Mutating an antibody Fv against a lipoyl-binding domain

The starting design is an antibody Fv that rests both its variable domains on the strands and loops of a lipoyl-binding domain-containing protein from a Candidatus Bathyarchaeota archaeon. Nobody has measured binding here, and every structure and outcome is a computed prediction.

Target: MVWLASGEFIKYLYMPKVEIKSLKPKSKMTVLAWLKDEGEIFVRLEPILYVKTDVGVVEVKAPQTGVLQKKLVDEGAAITVGQPLAIFTEPGERVRFYGG

Starting design: VH: DVQLQESGPSLVKPSQTLSLTCSVTGDSLLSHRWSWIRKFPGNRLEYMGYVAVDGSTYYNPSLKSRISITRDTSKNQYYLDLNSVTTEDTATYYCANGILDYWGQGTLVTVSA VL: DIVLTQSPATLSVTPGNSVSLSCRASQSVDGLLHWYQQKSHESPRLLIKAAYLLNSGIPSRFSGSGSGTDFTLSINSVETEDFGMYFCQQSNSNPLTFGGGTKLEIK

Computed backbone of the complex, before any changes:
Amino acid sequence: MVWLASGEFIKYLYMPKVEIKSLKPKSKMTVLAWLKDEGEIFVRLEPILYVKTDVGVVEVKAPQTGVLQKKLVDEGAAITVGQPLAIFTEPGERVRFYGG
Amino acid sequence: DVQLQESGPSLVKPSQTLSLTCSVTGDSLLSHRWSWIRKFPGNRLEYMGYVAVDGSTYYNPSLKSRISITRDTSKNQYYLDLNSVTTEDTATYYCANGILDYWGQGTLVTVSA
Amino acid sequence: DIVLTQSPATLSVTPGNSVSLSCRASQSVDGLLHWYQQKSHESPRLLIKAAYLLNSGIPSRFSGSGSGTDFTLSINSVETEDFGMYFCQQSNSNPLTFGGGTKLEIK
Repeated sequence: MVWLASGEFIKYLYMPKVEIKSLKPKSKMTVLAWLKDEGEIFVRLEPILYVKTDVGVVEVKAPQTGVLQKKLVDEGAAITVGQPLAIFTEPGERVRFYGG
Repeated sequence: DVQLQESGPSLVKPSQTLSLTCSVTGDSLLSHRWSWIRKFPGNRLEYMGYVAVDGSTYYNPSLKSRISITRDTSKNQYYLDLNSVTTEDTATYYCANGILDYWGQGTLVTVSA
Repeated sequence: DIVLTQSPATLSVTPGNSVSLSCRASQSVDGLLHWYQQKSHESPRLLIKAAYLLNSGIPSRFSGSGSGTDFTLSINSVETEDFGMYFCQQSNSNPLTFGGGTKLEIK
């Protein structure tokens, strides 16, 4: 699958900083579960996935209303702060994927 | 504000098909995964299955030859059909969203001759 | 199927005291274990997500703990509105499964 490079309507969901007390720098974080299917609509602040950390589970919440277009990481994957986790668009935008 | 409401018959005869409707308001049916769950007498809950955003379905293997979940996007409704019911299918049936945090109020279906 | 075994089946408590409810899974569900309350004639109400995340609108006297196969729901200083059924549910593997429930009743 090849993604369209023109990305101006494509937005990324990033792994945010985890501000929990006692969390060590460079703590291991892994994707525990996705809560949305590709194609599913979400609203701002809605939980999109669970991330397992050394001090518990964190909800990654939607930064704005959108449609989940592509998951970039699988459940069980190790991830870091600032890592792109998914691609999304605003509702009603059309995204085309050109095959290679 | 998402709301779900089950509707359908409260009494079904053995060997018939149990057919239920879930009406969804406050959200588009096509935008989310939607589930059916049932609760038997004695407080046992059973996850029955879902219809996903792309229209694909998952059915609990315990039900797979008897269960069908479909949807009608023009009515914003999705449906449960359970074939060849017996008295053991007597339960309260719930519709819910995919992560099971919004539930309908439930509808009791009794299977009796 | 992952079997969730809840204990005790019934727990009698005087309001104001604290209780813990157990849920044990037949195999690891990682942290994907959720807790519901169901009162008579009501739909299940999600209390705790992913073992310990408090759902929106749930009082802080509810808390969860555990991982893997052994999970606990704790209610600190039980109130009269807390009596009813409590179910655990796992989302690690399909089919999603529920525990048999714990009835919390007044002593």

Numbering is sequential along each chain, and binder residues are marked VH or VL. VH covers the target from Leu35 to Ile41, a stretch that includes the acidic Asp37 and Glu40. VL lies on a largely hydrophobic patch made of target Leu32, Ala33, Tyr50 and Val57, with salt bridges to target Lys52 and Glu59 alongside. Each trial is built on, and compared with, the best design so far, the incumbent.

Trial 1 puts leucine in place of VH Arg33, tyrosine in place of VL Lys49 and tryptophan in place of VL Leu53. The arginine forms a salt bridge with target Asp37, the lysine, a framework residue, forms one with target Glu59, and the leucine lies against target Tyr50, Val57 and Glu59. Predicted affinity is much lower, and the complex cannot be modelled reliably. Removing positive partners from acidic residues is a plausible cause, although the bulky tryptophan could also contribute.

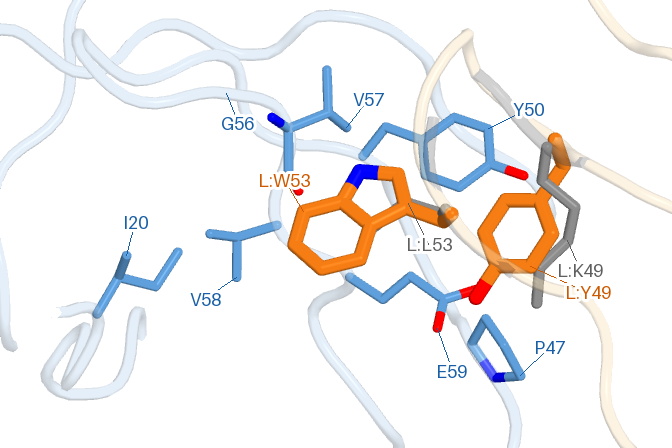
Tryptophan in place of VL Leu53 and tyrosine in place of VL Lys49, overlaid on the earlier pose near target Tyr50, Val57 and Glu59, with old side chains gray, new ones orange and target residues blue. Each close-up shows one of several predicted models, with close polar atoms joined by dashes; the text goes by what most predictions agree on, which may be fewer bonds.

Trial 2 has aspartate in place of VL Gly31, a CDR-L1 residue that just grazes target Leu32. This gives a far lower predicted affinity and no dependable binding geometry. A carboxylate here probably pays to shed water beside a hydrophobic surface, and it adds negative charge right next to VL Asp30.

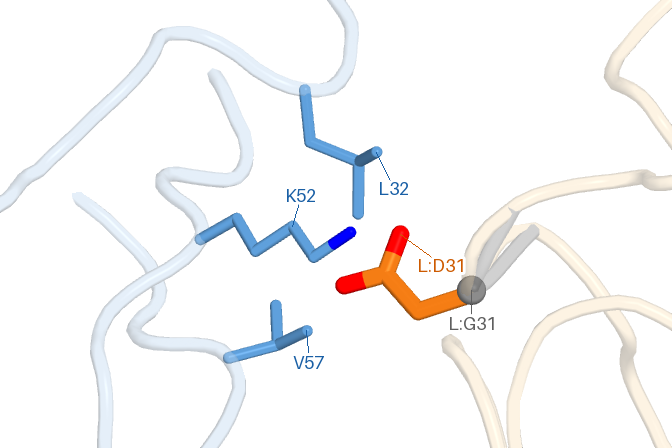
Aspartate in place of VL Gly31, overlaid on the earlier pose near target Leu32, Lys52 and Val57.

Trial 3 combines leucine in place of VH Ser31, arginine in place of VL Tyr52 and phenylalanine in place of VL Leu53. The serine rests on target Ile41, their backbones hydrogen-bonded. The tyrosine covers target Gly56 and Val57 and hydrogen-bonds to the latter's backbone, while VL Leu53 meets target Tyr50, Val57 and Glu59. Predicted affinity comes out much lower. With no trustworthy structure to inspect, the loss cannot be assigned to any one mutation.

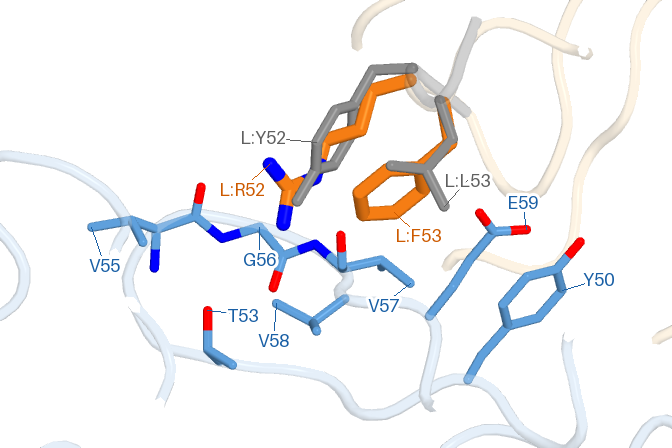
Phenylalanine in place of VL Leu53 and arginine in place of VL Tyr52, overlaid on the earlier pose near target Tyr50, Gly56 and Val57.

Trial 4 places phenylalanine in place of VL Leu32, which nestles against target Leu32, Ala33 and Tyr50. Predicted affinity is far lower, and the Fv's placement becomes uncertain. Both side chains are hydrophobic, so the likely problem is shape: a rigid ring may not fit where the smaller, branched leucine does.

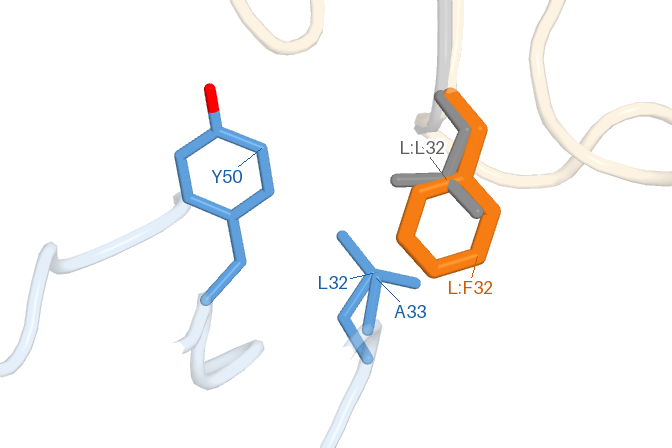
Phenylalanine in place of VL Leu32, overlaid on the earlier pose near target Leu32, Ala33 and Tyr50.

Trial 5 has serine in place of VL Tyr52, the CDR-L2 residue lying over target Gly56 and Val57 and bonded to the Val57 backbone. Predicted affinity is higher, and this variant becomes the incumbent. The serine makes no lasting contact with the target, but VL Asp30 now packs against its salt-bridge partner, target Lys52. Removing the ring may let VL settle more comfortably, although the local contacts alone do not explain the gain.

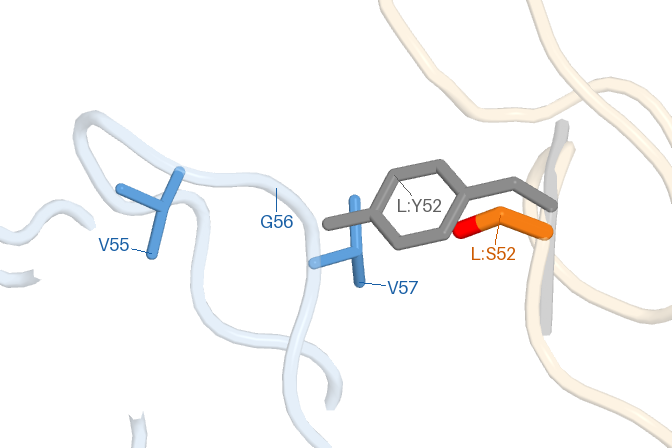
Serine in place of VL Tyr52, near target Val55, Gly56 and Val57.

Trial 6 brings lysine in place of VH His32, aspartate in place of VH Arg33 and lysine in place of VL Ala50. The histidine touches target Glu40 and Ile41 and hydrogen-bonds to the glutamate, the arginine pairs with target Asp37, and the alanine sits against target Tyr50 and Val57. The variant has a much lower predicted affinity and no convincing pose. Reversing a charge opposite an acidic stretch and forcing a lysine into a small hydrophobic site are both reasonable suspects.

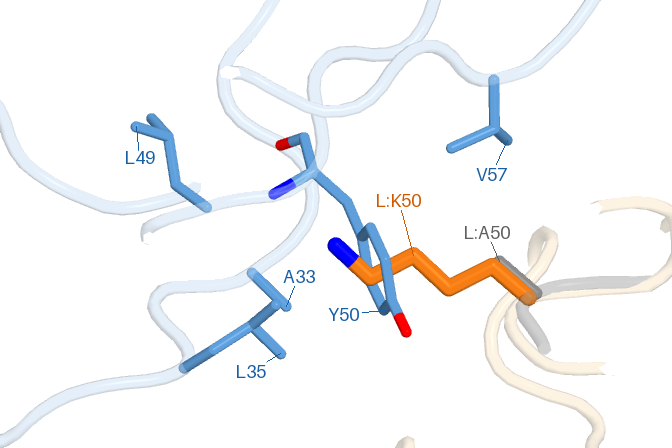
Lysine in place of VL Ala50, overlaid on the earlier pose near target Ala33, Tyr50 and Val57.

Trial 7 carries asparagine in place of VH Arg33, tyrosine in place of VH Val53 and tryptophan in place of VL Leu53. In the incumbent these positions meet, respectively, target Asp37, target Gly39 and Glu40, and target Tyr50 and Glu59. Predicted affinity is lower by a wide margin, and the interface is too uncertain to read. The missing positive charge could be responsible, as could crowding by either aromatic side chain.

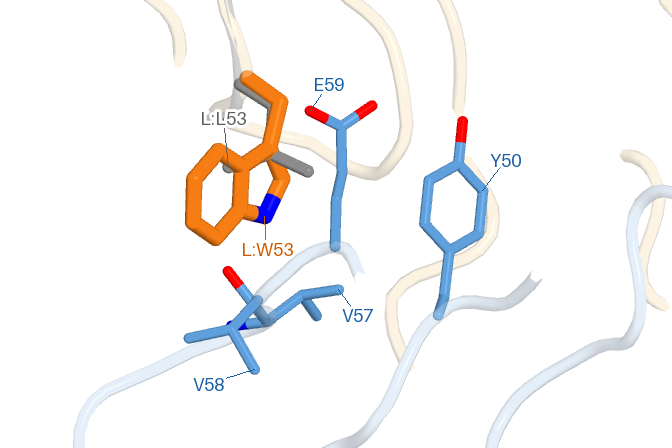
Tryptophan in place of VL Leu53, overlaid on the earlier pose near target Tyr50, Val57 and Glu59.

Trial 8 uses serine in place of VH Val53, aspartate in place of VL Gly31 and isoleucine in place of VL Leu53. The valine leans on target Gly39 and Glu40, the glycine brushes target Leu32, and the leucine contacts target Tyr50 and Glu59. Predicted affinity ends up much lower, with no well-defined complex. The aspartate was enough to do this in trial 2, so little can be concluded about the other two mutations.

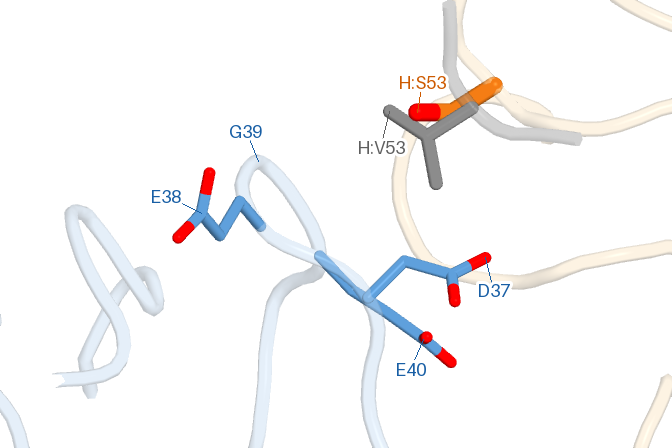
Serine in place of VH Val53, overlaid on the earlier pose near target Asp37, Gly39 and Glu40.

Trial 9 introduces aspartate in place of VH Ser31, threonine in place of VL Asp30 and methionine in place of VL Leu53. The serine holds target Ile41 through the backbone, VL Asp30 lies against target Leu32 and pairs with target Lys52, and the leucine rests on target Tyr50 and Glu59. The result is a far lower predicted affinity, without a reliable structure. Threonine cannot keep the salt bridge, which may matter, but its effect is not isolated.

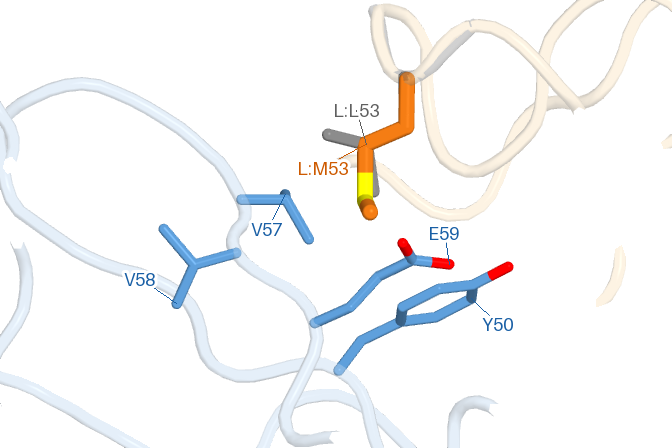
Methionine in place of VL Leu53, overlaid on the earlier pose near target Tyr50, Val57 and Glu59.

Trial 10 has aspartate in place of VH Ser31, lysine in place of VH Arg33 and lysine in place of VH Ile99, positions that contact target Ile41, Asp37 and Leu35, respectively. Predicted affinity is lower. VH Asp31 keeps the packing and the backbone hydrogen bond, and VH Lys33 keeps the salt bridge. VH Lys99 leaves target Leu35 and pairs with target Glu46, but it also comes close to target Lys36. The lost hydrophobic contact and the repulsion between lysines may outweigh the new ion pair, though the other mutations could share the cost.

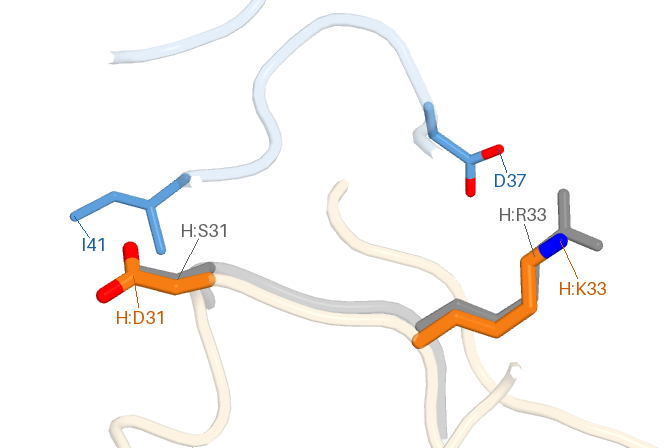
Aspartate in place of VH Ser31 and lysine in place of VH Arg33, with target Asp37 and Ile41.

Trial 11 puts aspartate in place of VL Gly31 on its own, now with serine at VL position 52. The glycine still only skims target Leu32. Predicted affinity is much lower, and no credible pose emerges. Whatever room the serine provides, it does not seem to make an acid acceptable here.

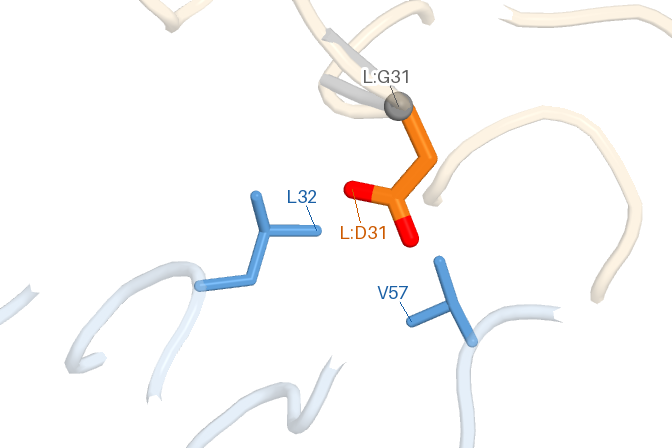
Aspartate in place of VL Gly31, overlaid on the earlier pose near target Leu32 and Val57.

Trial 12 combines tryptophan in place of VH Asp27, lysine in place of VH Arg33 and asparagine in place of VH Ala52. The aspartate has no consistent target contact, the arginine pairs with target Asp37, and the alanine just reaches that same residue. Together the mutations give a lower predicted affinity. The lysine retains the salt bridge, the asparagine hydrogen-bonds to target Asp37 and the tryptophan grazes target Glu46, but VH His32 loses its hydrogen bond and packing with target Glu40. That may be a poor exchange when nothing else takes up the glutamate.

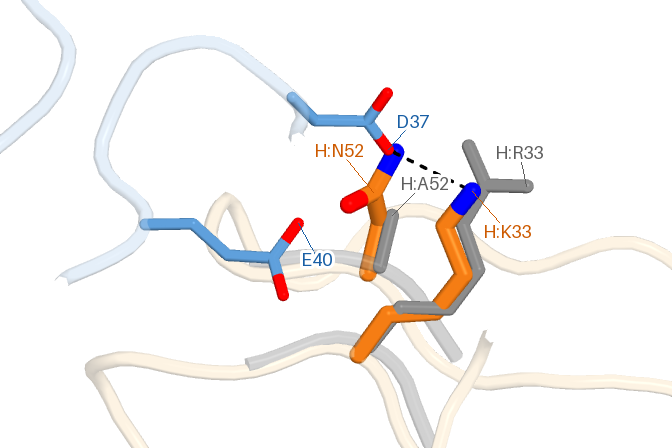
Lysine in place of VH Arg33 and asparagine in place of VH Ala52, with target Asp37 and Glu40.

Trial 13 has leucine in place of VH Val53, the CDR-H2 residue against target Gly39 and Glu40. Predicted affinity is lower than the incumbent's. The leucine keeps those contacts and extends to target Asp37, so no lost contact explains the result. Perhaps the longer hydrophobic side chain screens a carboxylate from water without offering it a polar partner.

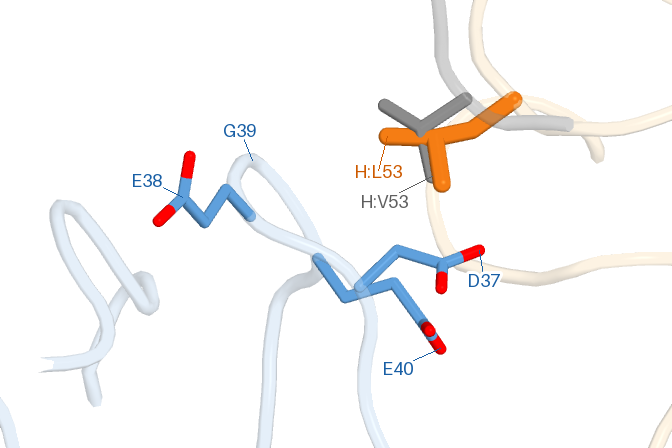
Leucine in place of VH Val53, with target Asp37, Glu38, Gly39 and Glu40.

Trial 14 brings arginine in place of VH Ser31, phenylalanine in place of VH Ile99 and glycine in place of VL Lys49. The serine engages target Ile41, the isoleucine lies on target Leu35, and the lysine bridges to target Glu59. Predicted affinity is far lower, and the binding mode is unresolved. As in trial 1, the lysine facing target Glu59 is gone, but the larger VH side chains could equally be at fault.

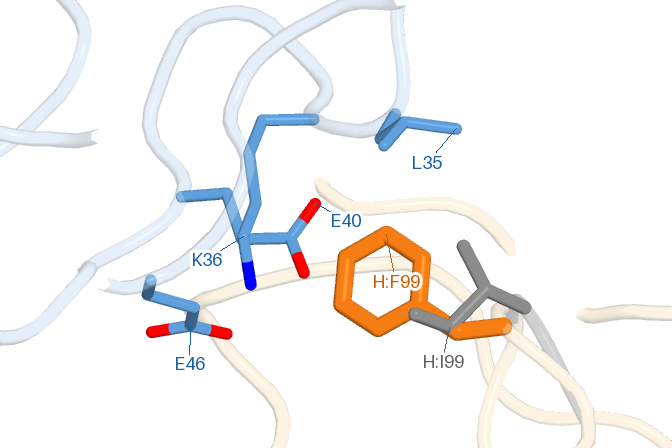
Phenylalanine in place of VH Ile99, overlaid on the earlier pose near target Leu35, Lys36, Glu40 and Glu46.

Trial 15 carries threonine in place of VH Ile99, leucine in place of VL Gly31 and glutamine in place of VL Ser52. The isoleucine contacts target Leu35, the glycine hardly reaches target Leu32, and the serine has no stable partner on the target. Predicted affinity comes out higher, and all three mutations pass into the incumbent. The threonine, β-branched like isoleucine, stays on target Leu35. VL Leu31 packs against target Lys52 and Val57, which suggests that aspartate's difficulty there is charge more than size. VL Gln52 recovers the original tyrosine's packing on target Gly56 and Val57 and its hydrogen bond to the Val57 backbone, with a slimmer, more flexible side chain. The added VL contacts probably help, though no single mutation can be credited.

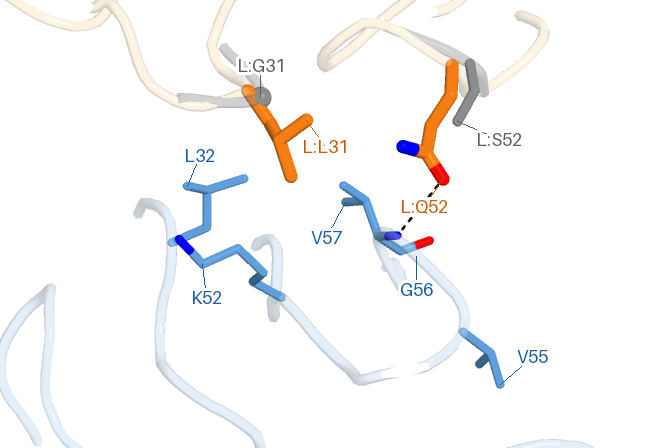
Leucine in place of VL Gly31 and glutamine in place of VL Ser52, with target Leu32, Lys52, Gly56 and Val57.

Trial 16 introduces threonine in place of VH Leu30, lysine in place of VH Ala52 and arginine in place of VH Gly98. The alanine lightly touches target Asp37, and the other two make no persistent target contact. The variant has a higher predicted affinity and becomes the incumbent. The threonine only brushes target Gly39, and neither new basic residue holds on to the target. VH Arg33, however, gives up its salt bridge with target Asp37 and packs against it instead, hydrogen-bonds to the backbone of target Leu35, and engages target Glu40 through a backbone hydrogen bond and a salt bridge. VH His32 lets go of that glutamate. The effect looks indirect, perhaps a shift in the loops or more positive charge facing an acidic surface.

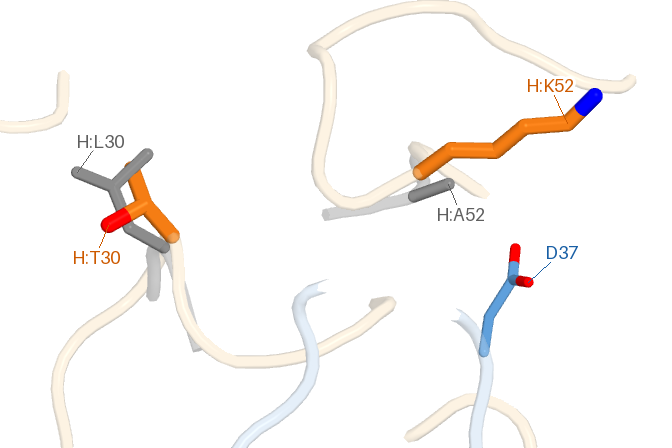
Threonine in place of VH Leu30 and lysine in place of VH Ala52, with target Asp37.

This incumbent is the best design overall, with a confidently modelled interface and a predicted affinity far higher than at the start. It carries VH Thr30, Lys52, Arg98 and Thr99, together with VL Leu31 and Gln52.

Final design: VH: DVQLQESGPSLVKPSQTLSLTCSVTGDSLTSHRWSWIRKFPGNRLEYMGYVKVDGSTYYNPSLKSRISITRDTSKNQYYLDLNSVTTEDTATYYCANRTLDYWGQGTLVTVSA VL: DIVLTQSPATLSVTPGNSVSLSCRASQSVDLLLHWYQQKSHESPRLLIKAAQLLNSGIPSRFSGSGSGTDFTLSINSVETEDFGMYFCQQSNSNPLTFGGGTKLEIK

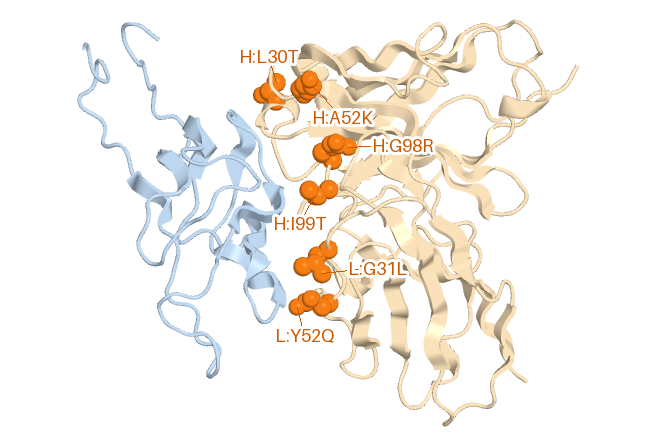
The whole final complex, with the target pale blue, the binder pale orange and the side chains that differ from the start as orange spheres.

Against the target's acidic stretch, the predictions favor a positively charged VH, with VH Arg33 reaching target Leu35, Asp37 and Glu40. Every variant that replaces this arginine has lower predicted affinity, even with lysine, although each also carries other mutations. Around it, VH Ser31 and His32 hold target Ile41, while compact β-branched residues appear to suit VH positions 53 and 99, against target Gly39 and Glu40 and against target Leu35, respectively.

On the target's hydrophobic patch, the predictions favor aliphatic side chains of modest size: leucine at VL positions 31, 32 and 53, and alanine at VL position 50. The best design adds a flexible polar residue at VL position 52 for the backbone of target Val57, and keeps VL Asp30 and Lys49 opposite target Lys52 and Glu59. The clearest things to avoid, each shown by a single mutation, are aspartate at VL position 31, phenylalanine at VL position 32 and, less severely, leucine at VH position 53. The combined mutations also argue, more tentatively, against removing the VL salt bridges or putting aromatic or charged bulk where a smaller side chain already fits.